Interviewer: The target is an anti-sigma factor antagonist from Bacteroidales: MKVSLTTNDSKTTVRIEGRLDTVAANDLEQALSPVWEQSHPDLYLDCRDMEYISSSGLRVFLKLKKYVLAQNGRLEVSELQPMVKGVFEMTGFDKLLLS

The starting binder is an 87-residue minibinder: NSEEEEKEEEYEIEREFVKPLYGNLDKAIKRVAGFAGEPKHRKKVRAAMDLADELDEIVKIGEPELYEVFINLYLDLISVLLALAAQ

Computed backbone of the complex, before any changes:
């Protein structure tokens, strides 16, 4: 799994590539350290190259969404690969994270 | 007091997560039940059904103090469901 953060005009893009398994979910949470310092975060999760997500990965997305709501920010998620989109739909996380 | 106000704000945020998951619980249970006919899945199906029973009780109680417990147990159920689906 590879994660990169780019901030442009106060919008932070979080690009996630590969498999977001249990080990990678911990790495993602650590890489998000700059986000936990922002007030009113404006985030875009670019997950178009994310091939797999575990329940541990979903928990990191939940934590991120909870933080954004608490800070009156915004969270957008890119289009998802079909298998990953299926996981979001199966879990009900499409309604939590994509609306 | 400010401690009570912080708790109520936290409950309102957690409610945003809980409501859609409440709506998905029956669907998740149905998917787990679809694996019940295969003996190799018996242990995982039983574990998932025990979690589902606990989640159903939390939904019936409906207390905000249980929202975080619900979310954690729901993610445990989802972990088992994803493991079943990967077989």
């Amino acid at each position: 799994m590879k994660v990169s953060l780019t901030t442009n005009d106060s919008k932070t893009t979080v690009r996630i590539e590969g498999r977001l398994d249990t080990v990678a979910a911990n790495d993602l949470e650590q890489a998000l350290s700059p986000v936990w310092e922002q007030s009113h975060p404006d985030l875009y999760l670019d997950c178009r190259d994310m091939e797999y997500i575990s329940s541990s990965g979903l928990r990191v997305f939940l934590k991120l969404k909870k933080y954004v709501l608490a800070q009156n920010g915004r969270l957008e998620v890119s289009e998802l690969q079909p298998m990953v989109k299926g996981v979001f739909e199966m879990t009900g996380f499409d309604k939590l994270l994509l609306s | 007091n400010s401690e009570e106000e912080e708790k109520e704000e936290e409950y309102e945020i957690e409610r945003e997560f809980v409501k859609p998951l409440y709506g998905n619980l029956d669907k998740a249970i149905k998917r787990v039940a679809g694996f019940a006919g295969e003996p190799k899945h018996r242990k995982k199906v039983r574990a998932a059904m025990d979690l589902a029973d606990e989640l159903d009780e939390i939904v019936k109680i409906g207390e905000p103090e249980l929202y975080e417990v619900f979310i954690n147990l729901y993610l445990d159920l989802i972990s088992v469901l994803l493991a079943l689906a990967a077989q």

Where do they meet?

Designer: The binder's first and third helices lie against a largely helical face of the target. It offers nonpolar Leu62, Leu69, Val87, Met90, Phe93 and Leu96, positively charged Arg59 and Lys66, and exposed backbone around Thr91. All structures and effects here are computed predictions, and none is confirmed by experiment.

Interviewer: The first swap in the binder is Leu21→Tyr. What does it do?

Designer: Leu21, in the first helix, rests against target Phe93. With tyrosine, predicted affinity falls sharply and no reliable binding pose emerges. The larger, polar-tipped ring may not fit this nonpolar spot. The starting design remains the current lead.

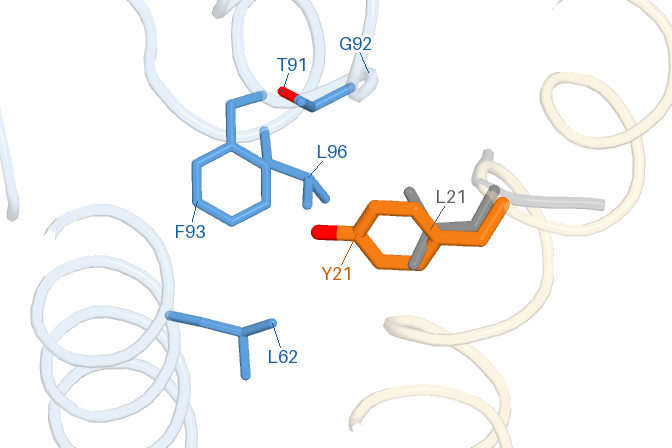
Leu21→Tyr near target Leu62, Phe93 and Leu96, with the old side chain gray, the new one orange and target residues blue. These views use one predicted model apiece and draw its polar contacts as dashes; the discussion ignores those that don't recur across predictions.

Interviewer: And Leu82→Trp, in the third helix?

Designer: Leu82 contacts target Val87. The modelled interaction gets weaker, so leucine stays. Tryptophan keeps that contact and reaches target Tyr52 and Met90, but its bulk perhaps compromises the fit.

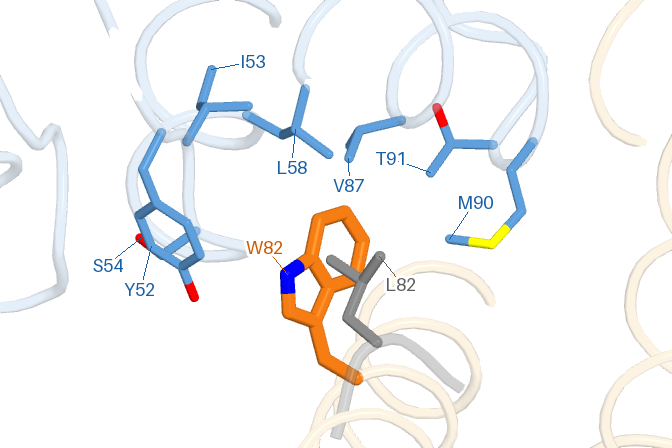
Leu82→Trp beside target Tyr52, Val87 and Met90.

Interviewer: What about Asp76→Gly?

Designer: Asp76, in the third helix, only grazes target Arg59. The variant scores level with the current lead and is not kept. Glycine makes no lasting contact, suggesting the aspartate contributes little.

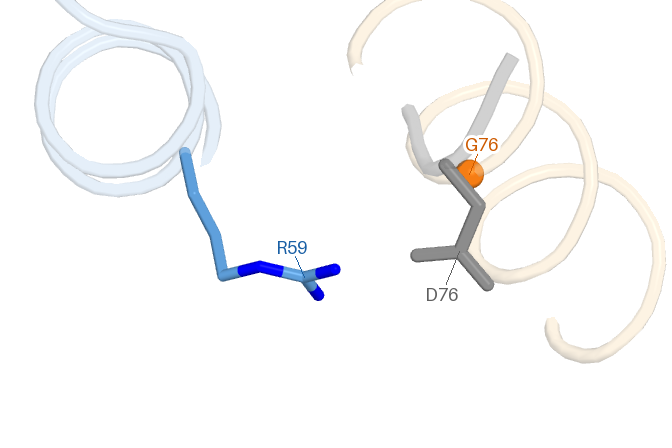
Asp76→Gly near target Arg59.

Interviewer: How does Glu10→Gln fare?

Designer: Glu10, early in the first helix, has no consistent partner on the target. Predicted affinity holds steady, and glutamate stays. Glutamine finds no partner either, while target Arg59 trades a hydrogen bond with binder Asn72 for a salt bridge with binder Asp76.

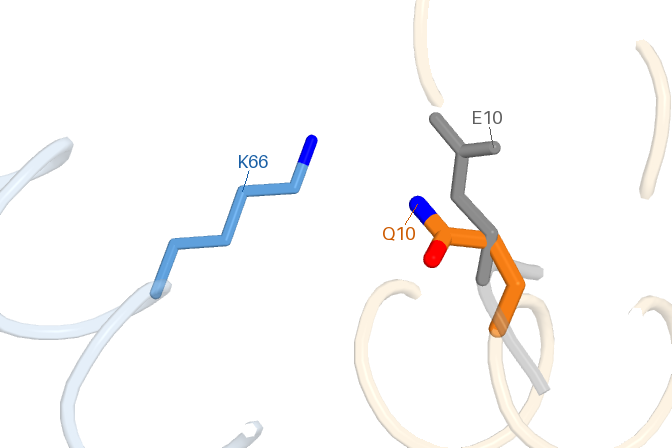
Glu10→Gln near target Lys66.

Interviewer: What happens with Arg31→His?

Designer: Arg31, in the first helix, lies against target Met90 and hydrogen-bonds to its backbone. The modelled interface improves, and this becomes the current lead. Histidine loses the bond but keeps the packing. Binder Lys27 now bonds to the backbone of target Glu89, and binder Ser79 and Leu82 engage target Ser55. The shorter side chain may let both helices settle more favorably.

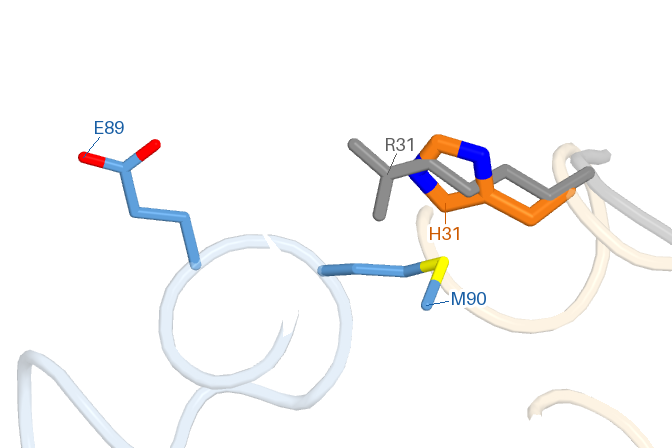
Arg31→His beside target Glu89 and Met90.

Interviewer: Now take Leu21→Tyr + Asn24→Ile + Leu82→Tyr.

Designer: Leu21 touches target Phe93, Asn24 bonds to the backbone of target Met90 and Thr91, and Leu82 meets target Ser55 and Val87. The combination scores far below the current lead and is dropped. Its placement is too uncertain to read contacts from. Tyr21 alone already has that effect, so the other swaps cannot be judged.

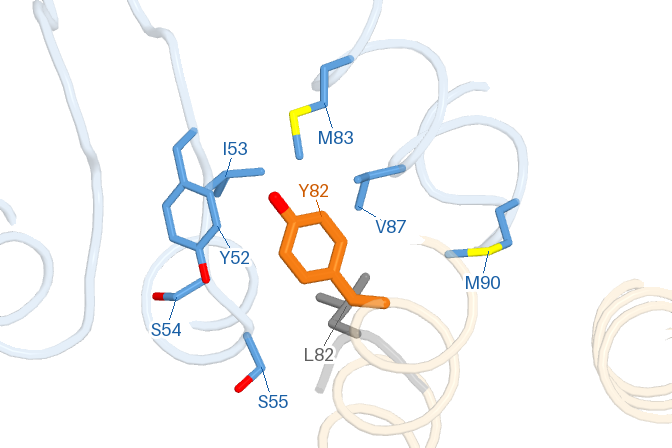
Leu82→Tyr near target Tyr52, Ser55 and Val87.

Interviewer: What does Ser79→Glu do?

Designer: Ser79, in the third helix, hydrogen-bonds to target Ser55. The modelled interaction is essentially unchanged, so serine stays. Glutamate simply rests against the same residue, which suggests the bond is dispensable.

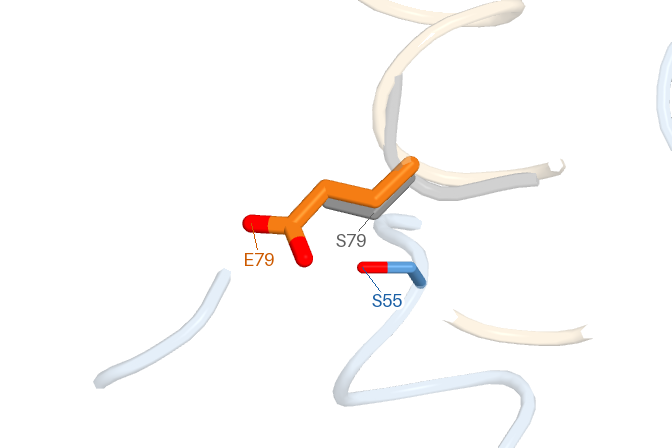
Ser79→Glu beside target Ser55.

Interviewer: And Tyr74→Gln?

Designer: From the third helix, Tyr74 bonds to the backbone of target Thr91. Predicted affinity falls, and the swap is discarded. Glutamine preserves that bond, but binder Asn24, Lys27 and Ser79 each lose a hydrogen bond to the target. The rigid ring probably helps hold the surrounding interface in position.

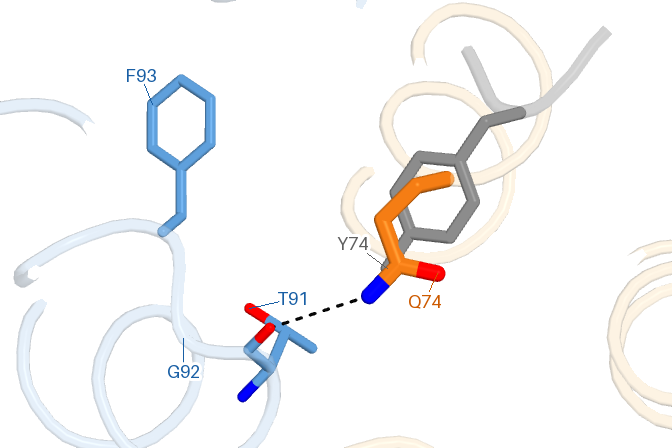
Tyr74→Gln beside target Thr91, Gly92 and Phe93.

Interviewer: What comes of Asn24→Ala?

Designer: Asn24, in the first helix, bonds to the backbone of target Met90 and Thr91 and sits against target Gly92. The modelled interface deteriorates, so asparagine stays. Alanine only brushes Thr91 and Gly92. Its methyl group cannot hydrogen-bond, probably leaving that exposed backbone short of partners.

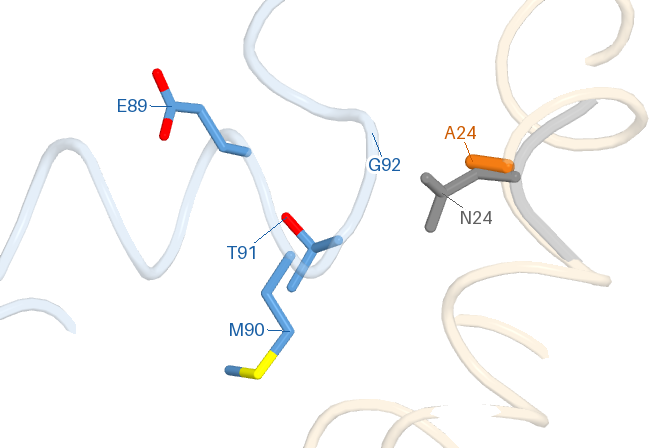
Asn24→Ala beside target Met90, Thr91 and Gly92.

Interviewer: How about Ile13→Val + Glu16→Thr + Leu82→Tyr?

Designer: Ile13 touches target Ala70, Glu16 touches target Leu69, and Leu82 meets target Ser55 and Val87. The modelled interaction gets much weaker, and none is kept. Val13 contacts Leu69 and Ala70, Thr16 loses contact, and Tyr82 spreads along the target from Tyr52 to Ser55, bonding to the Ile53 backbone. No single swap can be blamed, though the result echoes tryptophan at 82: a large ring adds contacts without a predicted gain.

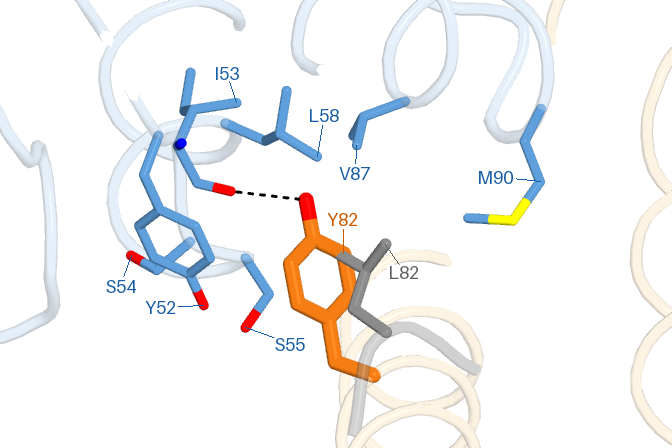
Leu82→Tyr beside target Tyr52, Ile53, Ser54, Ser55 and Val87.

Interviewer: What does Leu75→Ala change?

Designer: Leu75, in the third helix, nestles against target Arg59, Leu62 and Phe93. Predicted affinity barely moves, and leucine stays. Alanine touches target Leu58 instead. Elsewhere some hydrogen bonds disappear, while binder Glu10 pairs with target Lys66 and binder Leu21 reaches target Leu96, so a rearrangement may offset the lost bulk.

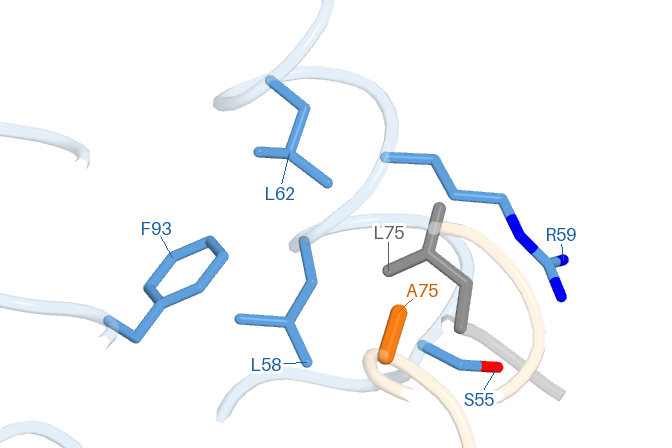
Leu75→Ala among target Leu58, Arg59, Leu62 and Phe93.

Interviewer: And Glu68→Lys?

Designer: Glu68, in the third helix, has no stable contact with the target. The variant scores far above the current lead and replaces it. Lys68 lies close to target Lys66, a like-charge pairing that cannot itself explain the gain. However, binder Glu10 forms a salt bridge with Lys66, and binder Ile71 meets target Leu62. The benefit may be indirect.

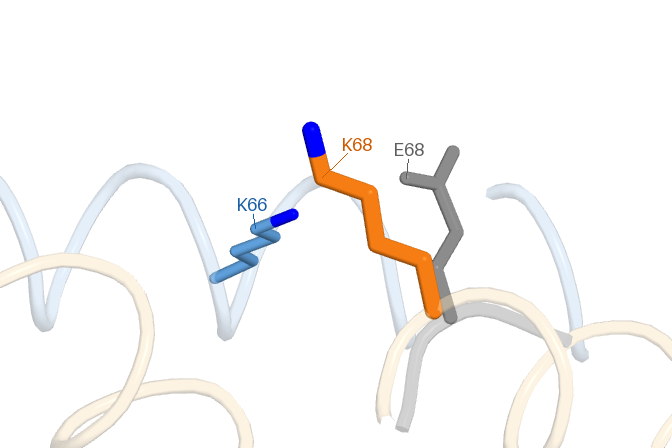
Glu68→Lys near target Lys66.

Interviewer: What follows from Ile13→Val + Ala28→Asp + Ile71→Val?

Designer: Ile13 now contacts target Leu69 and Ala70, Ala28 skims target Met90, and Ile71 touches target Leu62. Predicted affinity falls steeply, and the set is dropped. No dependable pose is found. A charge beside methionine could be costly, as could trimming the isoleucines, but their effects cannot be separated.

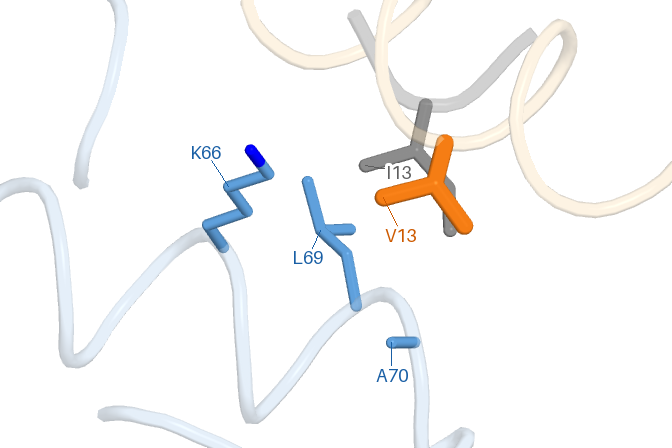
Ile13→Val near target Lys66, Leu69 and Ala70.

Interviewer: What about Leu21→Thr?

Designer: Leu21 here lies against target Phe93 and Leu96. The modelled interface deteriorates severely, with no trustworthy pose, so leucine stays. Since both smaller threonine and larger tyrosine do this, the site seems to need a nonpolar side chain of about leucine's size.

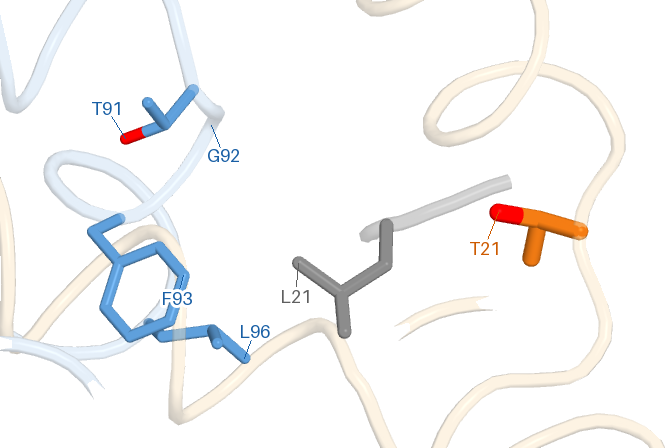
Leu21→Thr laid onto the earlier design's pose, near target Phe93 and Leu96.

Interviewer: How does Phe17→Glu turn out?

Designer: Phe17, in the first helix, sits among target Leu62, Lys65, Lys66, Leu69 and Leu96. The modelled interaction becomes far weaker, and the swap is rejected. Of those contacts, glutamate retains only Leu62 and Lys66. Despite the lysines, this pocket appears to favor a ring that covers the leucines and the lysines' hydrocarbon stems.

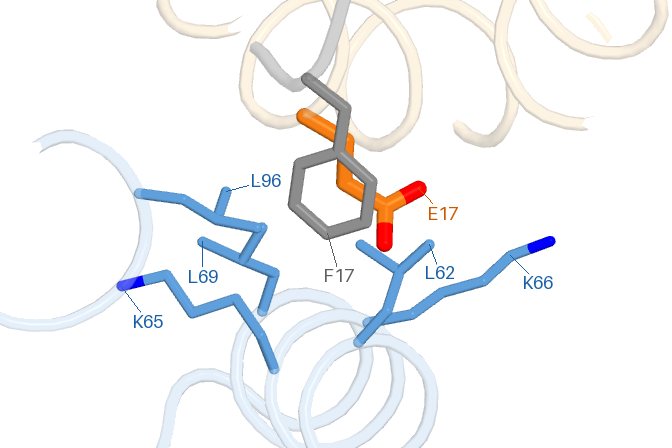
Phe17→Glu among target Leu62, Lys65, Lys66, Leu69 and Leu96.

Interviewer: Consider Ala28→Leu + Ser79→Glu + Ala85→Met.

Designer: Ala28, in the first helix, hardly reaches target Met90. In the third, Ser79 bonds to target Ser55 and Ala85 has no regular contact. Predicted affinity rises, making this the current lead. Leu28 presses against target Met90 and Thr91, Glu79 touches Ser55, and Met85 also meets Met90. Glu79 alone is neutral in an earlier step, so better coverage of Met90 is a plausible reason, though no swap is isolated here.

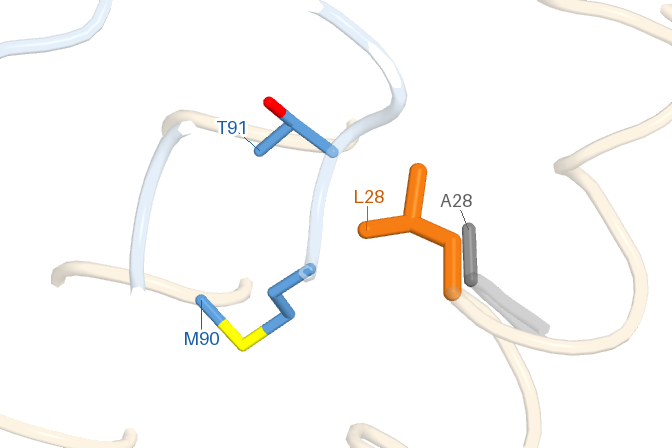
Ala28→Leu beside target Met90 and Thr91.

Interviewer: And Met85→Gln?

Designer: Met85 leans on target Met90. The variant scores about the same as the current lead, so methionine stays. Glutamine keeps the contact, suggesting that this position does not need a nonpolar tip.

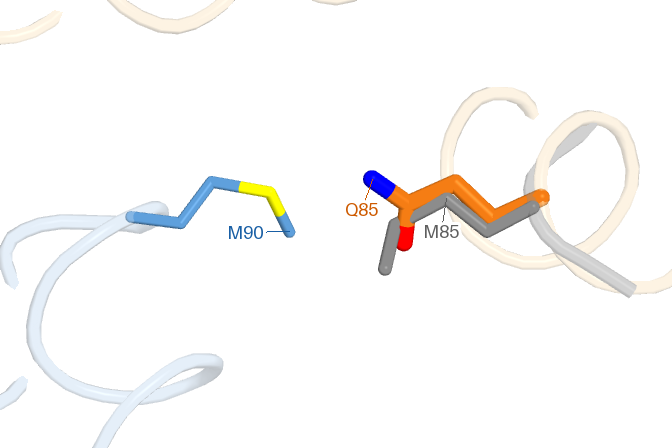
Met85→Gln beside target Met90.

Interviewer: Which design comes out best overall?

Designer: The one carrying Ala28→Leu + Arg31→His + Glu68→Lys + Ser79→Glu + Ala85→Met. It scores far above the start, and its interface is predicted with confidence.

Its sequence is: NSEEEEKEEEYEIEREFVKPLYGNLDKLIKHVAGFAGEPKHRKKVRAAMDLADELDEIVKIGEPELYKVFINLYLDLIEVLLALMAQ

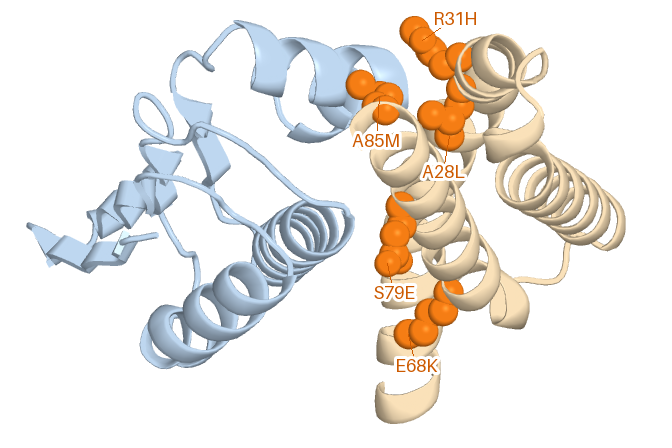
The whole final complex, with the target pale blue, the binder pale orange and side chains that differ from the start as orange spheres.

Interviewer: So what does this target want from a binder?

Designer: The predictions favor a nonpolar core, with binder Phe17 in the pocket lined by target Leu62, Leu69 and Leu96, and binder Leu21 against target Phe93 and Leu96. Beside it, they favor binder Asn24 bonding to the target backbone at Met90 and Thr91, and the ring of binder Tyr74 bonding at Thr91.

They also favor surrounding target Met90 with binder His31, Leu28 and methionine or glutamine at 85, although Leu28 is never tested alone. Lysine is preferred to glutamate at binder position 68, for reasons that remain uncertain. Binder positions 10, 75, 76 and 79 tolerate the individual swaps tried.

The predictions argue against a negative charge at binder position 17, tyrosine or threonine at 21, losing the amide at 24 or the ring at 74, and putting a bulky aromatic at 82, where leucine suits target Val87.